Exploring substitutions in a minibinder for a DUF5615 protein

The target is a DUF5615 domain-containing protein from the Terrabacteria group. Its site combines a leucine-rich helical surface with neighboring strands that carry valines and arginines. All structures and outcomes here are computed predictions, with no experimental confirmation.

The target sequence is: MSSLRLRADVHISPLTVAALRLQGYDIVRTTDFLPATAADAEILELARVEGQVILTQDLDFSLLVALNNYGLPSLITLRLSSARPDVVAQRLLDVLLTVETELTEGAAITISDDSVRVRKLPIR

The starting binder, 68 residues with two helices joined by a long loop, is: MSEAERRRILRRRKNELLEIFIEYVFFPPSGGIYDIPGGKPPPPRPPMTEAEIEALRAELRELLRLLQ

Predicted structure:
């Protein structure tokens, strides 16, 4: 149903990835196609050329996108108080229903327990 | 100090500055914030000056260079 293609970085639980797949999302883990030691810049470039949205728990991808003025890939940064895979997955599923257009067009999104912040890319 | 310790210190400093960058530059107080039901917007923050933003950006660029 969703046209979004997601790439989860190494810190995203495989159980979270599986839960999104069960709901029909096209999601892969970074380690499925790159070594675990791949630099953030390599992961970013792969996601950009493959049309993937990066799902991560740290801000390094946002920094690289901002410093290089990229319009893609879109980013989802998780800033949740719980690391439980079921809690993380449910929050993601709720938010993804509301931001598909923004993520398709190029956006950086931060998901907190009680807010979603959206910045359209590129950053000026 | 070992190379590993130096990199850990630099990464910690980068992460500290990156939090500031996200709050003041990446997601400024105006526009673009999107609340989901049950969510709460962050409180407003005073803006940084252009000079402060450029200094922050420059320091983050240097930290990235050192961490390569």
């Amino acid at each position: 149903m969703s046209s979004l293609r997601l790439r989860a970085d190494v810190h995203i639980s495989p159980l979270t990835v599986a839960a999104l797949r069960l709901q029909g999302y096209d999601i892969v883990r970074t380690t499925d196609f790159l070594p675990a030691t791949a630099a953030d810049a390599e992961i970013l470039e792969l996601a950009r050329v493959e049309g993937q949205v990066i799902l991560t728990q740290d801000l390094d991808f946002s920094l690289l996108v901002a410093l290089n003025n990229y319009g893609l890939p879109s980013l989802i940064t998780l800033r949740l108080s719980s690391a439980r895979p079921d809690v993380v997955a449910q929050r993601l599923l709720d938010v993804l229903l509301t931001v598909e257009t923004e993520l398709t067009e190029g956006a950086a999104i931060t998901i907190s327990d009680d807010s979603v912040r959206v910045r359209k890319l590129p950053i000026r | 100090m070992s190379e590993a310790e130096r990199r850990r210190i630099l990464r910690r400093r980068k992460n500290e500055l990156l939090e500031i960058f996200i709050e003041y530059v990446f997601f400024p107080p105006s526009g673009g914030i999107y609340d989901i039901p049950g969510g709460k917007p962050p409180p407003p923050r005073p803006p940084m000056t252009e000079a402060e933003i450029e200094a922050l950006r420059a320091e983050l660029r240097e930290l990235l260079r050192l961490l390569q």

Each step alters the best design so far and is compared with it. Only improvements carry forward.

In the binder's loop, Phe27 lies against target Thr110, Arg117, Val118 and Arg119, while Tyr34 touches target Val118. What is the predicted outcome of Phe27 to His with Tyr34 to Phe? No meaningful shift. His27 keeps a contact with target Arg117 and hydrogen-bonds to Thr110, while Phe34 only grazes the strand. The new polar contact may offset some lost packing.

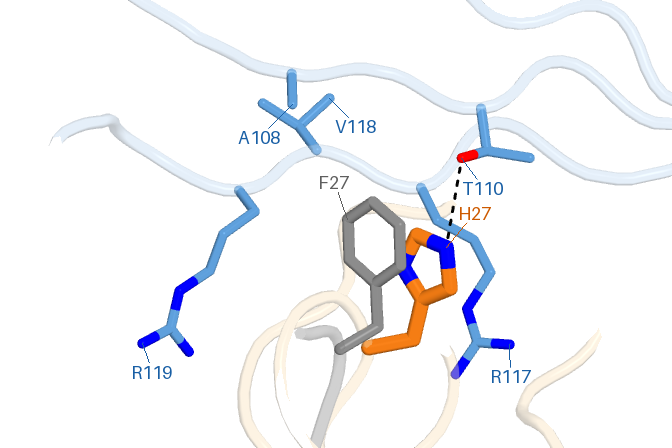
Phe27 to His near target Thr110 and Arg117, with the old side chain gray, the new one orange and target residues blue. These views use one predicted model apiece and draw its polar contacts as dashes; the text counts only contacts that most of the models share.

On the binder's first helix, Leu18 rests against target Leu59 and Leu63. Is the Leu18 to Ser variant predicted to bind worse than the best design so far? No, it is about equivalent. Serine hardly reaches either leucine, which suggests that a large hydrophobic side chain is dispensable here.

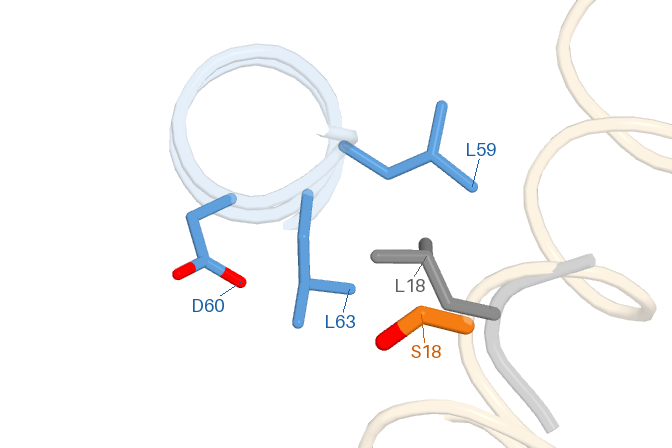
Leu18 to Ser beside target Leu59, Asp60 and Leu63.

Binder Phe26 sits among target Ser62, Ala66, Ala108, Arg119 and Ile123. Can Phe26 to Leu go in without an expected loss of binding? Yes, predicted binding holds steady. Leucine touches only target Arg119 and Ile123 but preserves the backbone hydrogen bond to Arg119, so the aromatic ring appears to be optional.

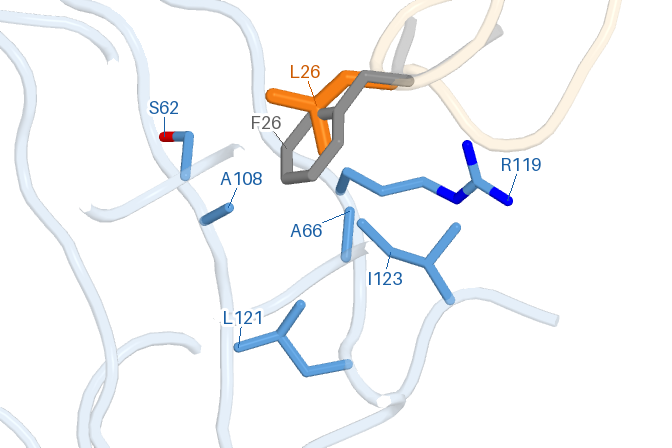
Phe26 to Leu among target Ser62, Ala66, Arg119 and Ile123.

In the binder's loop, Gly32 brushes target Val118 and Arg119, and Ile36 touches target Val116. Is Gly32 to Glu with Ile36 to Glu predicted to be an improvement? No, it is roughly equal. Glu32 makes little contact, while Glu36 trades target Val116 for a contact with Asp114 and a salt bridge to Arg91. The charge pairing may compensate for the lost hydrophobic contact.

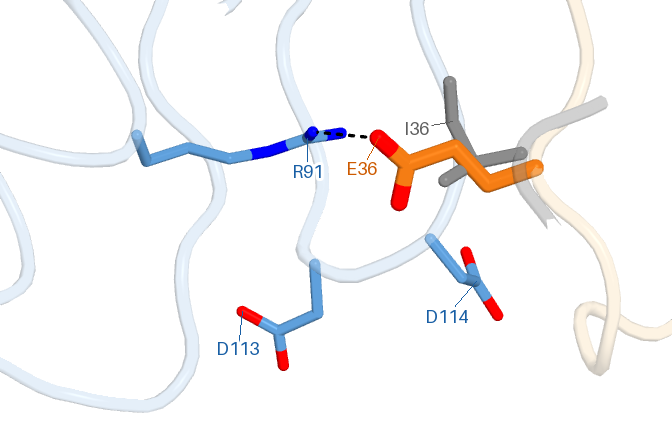
Ile36 to Glu near target Arg91 and Asp114, with the old binder laid onto the new pose.

Binder Leu18 contacts target Leu59 and Leu63, and a helical turn away, binder Ile22 also meets Leu59. What does the prediction give for Leu18 to Ala with Ile22 to Leu? An improvement, and both substitutions carry forward. Ala18 still touches target Leu63, while Leu22 spreads across Leu59, Ser62 and Leu63. Elsewhere, binder Tyr34 gains a hydrogen bond to target Glu102. Both new residues favor helices and may fit this surface better together, though their contributions cannot be separated.

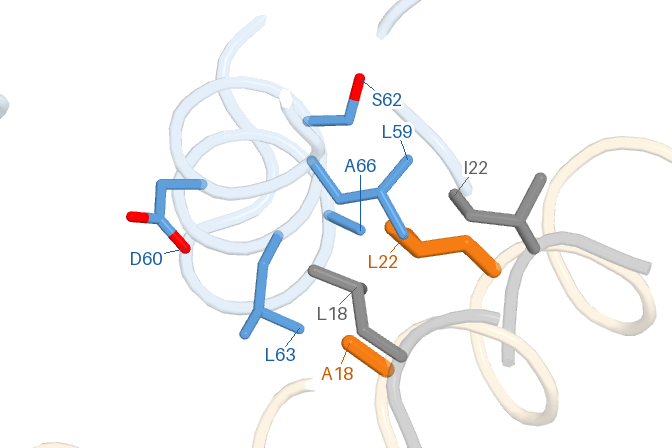
Leu18 to Ala and Ile22 to Leu facing target Leu59, Ser62 and Leu63.

Binder Phe21 now lies across target Leu63 and Leu67. Is Phe21 to Ile expected to weaken binding? Yes, it is worse. Ile21 touches target Ala66 instead of the leucines, and binder Leu22 loses target Ser62 and Leu63. The shorter, branched side chain probably cannot cover this hydrophobic patch as the ring does.

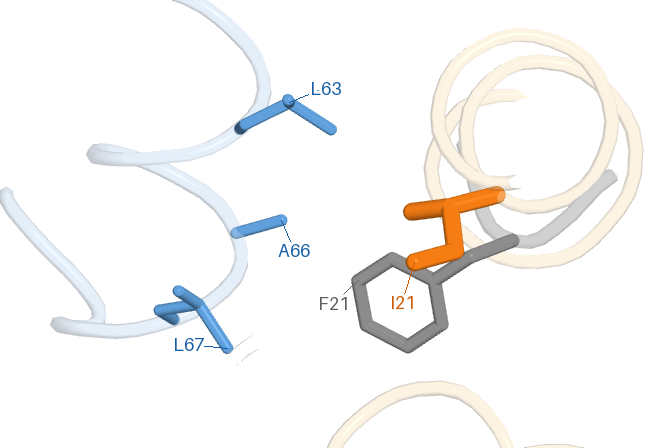
Phe21 to Ile beside target Leu63, Ala66 and Leu67.

Back in the binder's loop, Ile33 touches target Arg119, and Pro37 has no consistent partner. Can Ile33 to Trp and Pro37 to Glu be made without sacrificing binding? Yes, binding is predicted to improve greatly, and both are kept. Trp33 lies against target Arg117 and Arg119, while Glu37 forms a salt bridge with target Arg91 and touches Val116. A broad aromatic ring suits arginine's flat, positive end, and glutamate supplies an opposite charge. Either substitution, or both, could account for the gain.

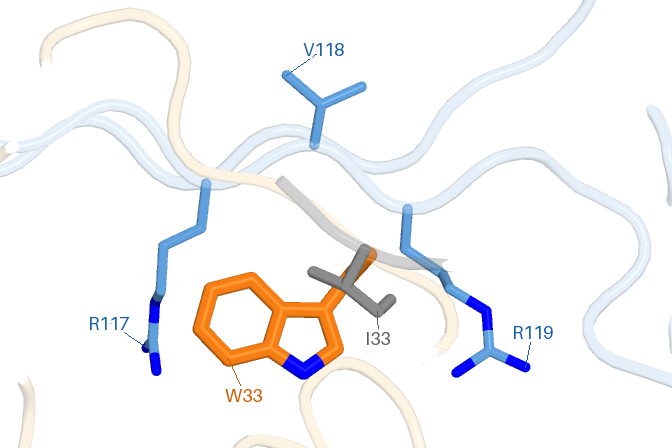
Ile33 to Trp alongside target Arg117, Val118 and Arg119.

Binder Glu19 pairs with target Arg79 and touches Leu59, much as Glu37 pairs with target Arg91 and touches Val116. Do Glu19 to Leu and Glu37 to Ile improve predicted binding? No, they are a step backward. The new side chains keep the hydrophobic contacts, but both salt bridges vanish, as does one between binder Glu54 and target Arg124. Lost charge pairing is the likely cause, although no single bridge can be blamed.

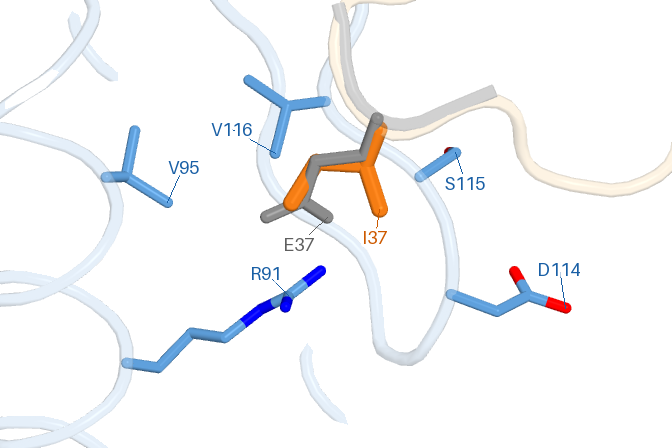
Glu37 to Ile near target Arg91, Val95 and Val116.

Binder Leu17 only skims target Leu63, whereas Phe21 now covers target Leu63 and Ala66. What is the computed effect on binding of Leu17 to Ala with Phe21 to Pro? A large reduction. The binder can no longer be placed reliably, so there are no new contacts to interpret. Proline removes the aromatic ring and lacks the backbone hydrogen a helix needs, making it the likelier culprit, though the alanine is not tested alone.

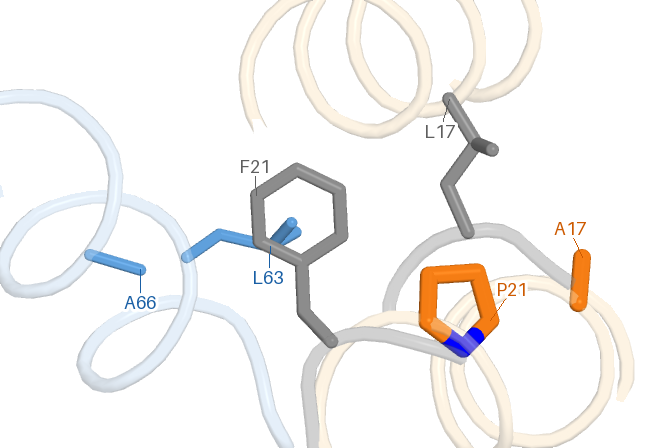
Leu17 to Ala and Phe21 to Pro, with target Leu63 and Ala66.

While binder Phe21 rests on target Leu63 and Ala66, Leu64 on the binder's second helix lightly brushes the target's Leu64 and Leu67. Is a binder with Phe21 to Leu and Leu64 to Ile predicted to be worse? Yes, it is. Ile64 reaches target Leu63, but Leu21 makes only glancing contact, and binder Glu54 loses its salt bridge to target Arg124. Together with the earlier isoleucine result, this suggests that position 21 needs more than hydrophobicity alone.

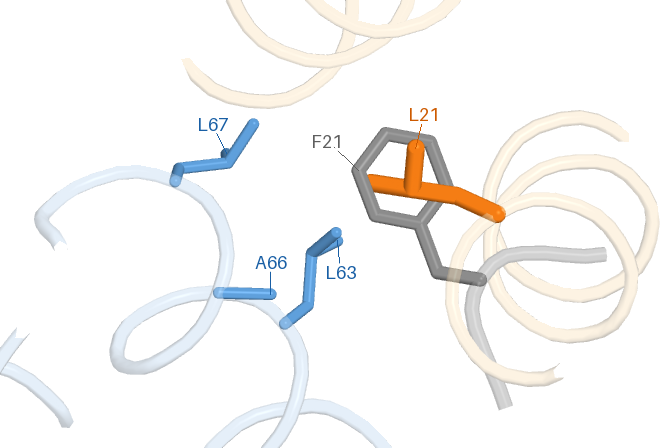
Phe21 to Leu next to target Leu63, Ala66 and Leu67.

Binder Ala18 is tucked against target Leu59 and Leu63. Can Ala18 to Trp go in without a cost to binding? No, predicted binding drops sharply. Tryptophan touches both leucines and hydrogen-bonds to the Leu59 backbone, but binder Glu19 and Leu22 lose target Leu59, and binder Lys14 loses Leu63. The bulky ring seems to make its own contacts at its neighbors' expense.

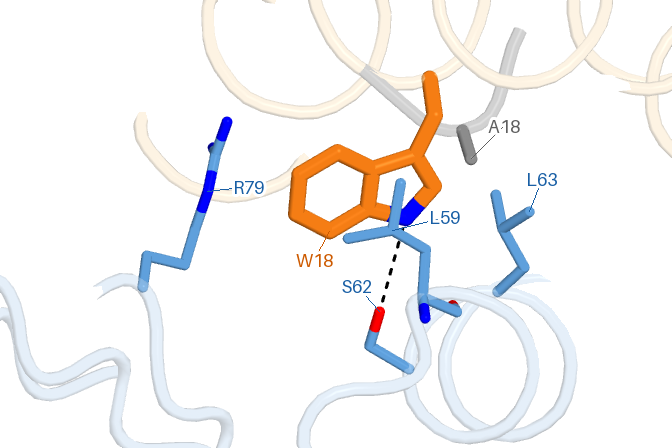
Ala18 to Trp near target Leu59, Ser62, Leu63 and Arg79.

Binder Phe26 currently reaches target Ser62, Val65, Ala66, Ala108 and Ile123. Is Phe26 to Ile predicted to beat the best design so far? Yes, it is an improvement, and it carries forward. Ile26 retains target Ser62, Ala66 and Ile123, along with the backbone hydrogen bond to Arg119, and binder Phe21 regains target Leu67. Isoleucine may fit more comfortably, but the contacts alone do not explain the gain.

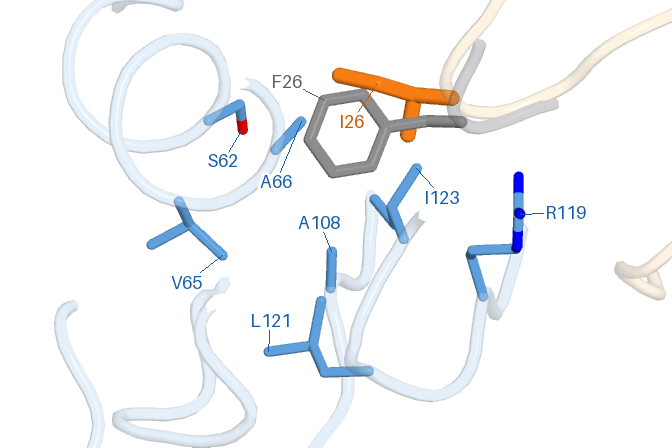
Phe26 to Ile among target Ser62, Val65, Ala66, Arg119 and Ile123.

Binder Phe27 spans target Thr110, Arg117, Val118 and Arg119, and Leu60 on the second helix meets target Leu63. What happens to modelled binding with Phe27 to Leu and Leu60 to Asn? It falls a long way. Leu27 keeps only target Arg117, which loses its salt bridge to binder Glu23, while Asn60 still touches target Leu63. Histidine was tolerated at position 27 in an earlier design, so a flat ring or a compensating hydrogen bond may matter. Placing polar asparagine against a leucine could also hurt.

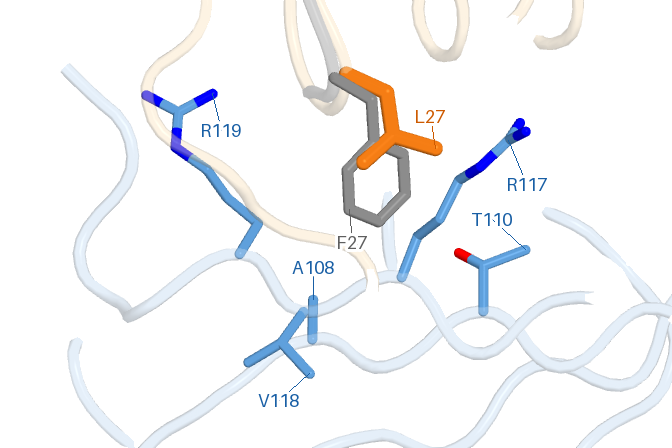
Phe27 to Leu beside target Thr110, Arg117, Val118 and Arg119.

Binder Ala18 meets target Leu59 and Leu63, while Ile36 touches target Val116 and shares a backbone hydrogen bond with it. Is Ala18 to Met with Ile36 to Phe expected to bind worse? Yes, it is worse. Met18 keeps both leucines, and Phe36 adds target Val99, Glu102 and Val118. However, binder Lys14 loses target Leu63, and Ile26 loses target Ala66. Crowding at position 18 would fit the tryptophan result, though the phenylalanine may share responsibility.

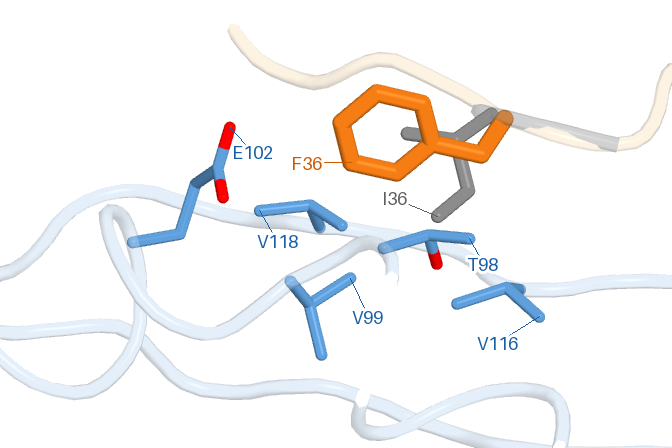
Ile36 to Phe near target Val99, Glu102, Val116 and Val118.

Along the binder's first helix, Ala18 faces target Leu59 and Leu63, and Ile26 contacts target Ser62, Ala66 and Ile123. Can Ala18 to Pro and Ile26 to Val be made with binding intact? No, binding is expected to drop steeply. Pro18 still touches both leucines, while Val26 keeps target Ile123 and the backbone bond to Arg119 but loses Ser62 and Ala66. Proline probably strains the helix, and valine may be too short to fill its space.

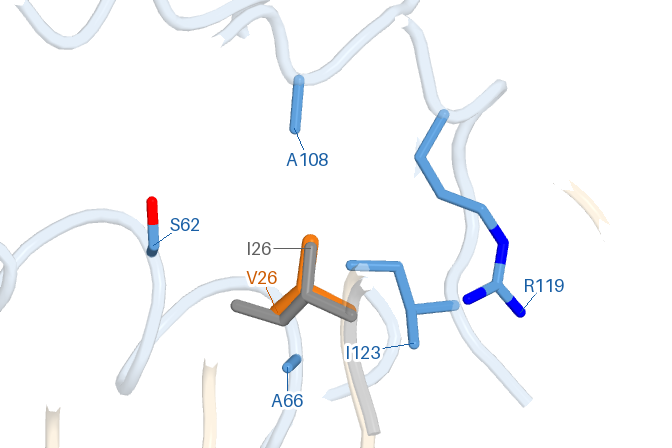
Ile26 to Val among target Ser62, Ala66, Arg119 and Ile123.

Binder Glu23 forms a salt bridge with target Arg117, while Tyr34 hydrogen-bonds to target Glu102 and leans on Val118. Is Glu23 to Asp with Tyr34 to Ile a predicted improvement? No, it is roughly equal, so neither is kept. Asp23 preserves the bridge. Ile34 loses the tyrosine's side-chain contacts but retains its backbone hydrogen bond with target Val118, suggesting that the tyrosine ring is not essential.

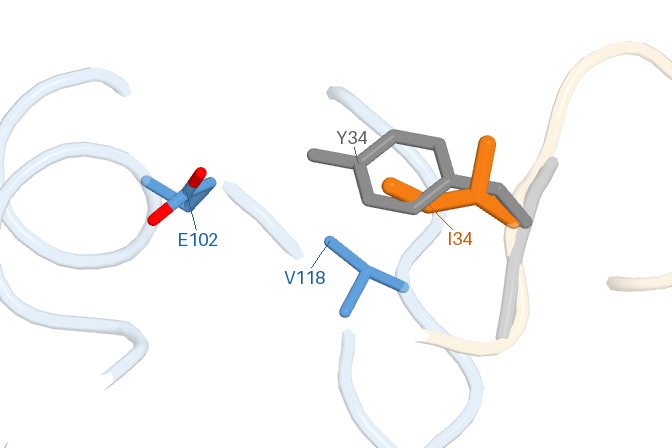
Tyr34 to Ile beside target Glu102 and Val118.

The best design overall carries Leu18 to Ala, Ile22 to Leu, Phe26 to Ile, Ile33 to Trp and Pro37 to Glu. It is predicted to bind far better than the start, with a confidently modelled interface.

Its sequence is: MSEAERRRILRRRKNELAEIFLEYVIFPPSGGWYDIEGGKPPPPRPPMTEAEIEALRAELRELLRLLQ

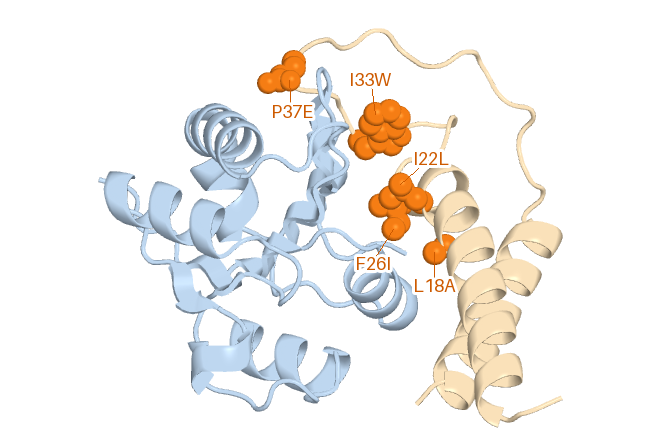
The final complex, with the target pale blue, the binder pale orange and side chains that differ from the start as orange spheres.

Against target Leu59, Leu63, Ala66 and Leu67, the predictions favor an unbroken binder helix with well-matched side-chain sizes: a small residue at 18, phenylalanine at 21, leucine at 22 and isoleucine at 26. Of the retained substitutions, only the last shows its benefit in isolation. Binder Leu60 and Leu64 add hydrophobic contact from the second helix.

Along the target's strand, the predictions favor aromatic rings at binder positions 27 and 33, next to target Arg117 and Arg119, with binder positions 34 and 36 supplying backbone hydrogen bonds. Acidic residues at binder positions 19, 23 and 37 complement target Arg79, Arg117 and Arg91, respectively. The changes to avoid, several seen only in pairs, are proline in the first helix, bulky tryptophan or methionine at 18, aliphatic replacements at 21 or 27, asparagine at 60, and hydrophobic replacements for the acids at 19 and 37.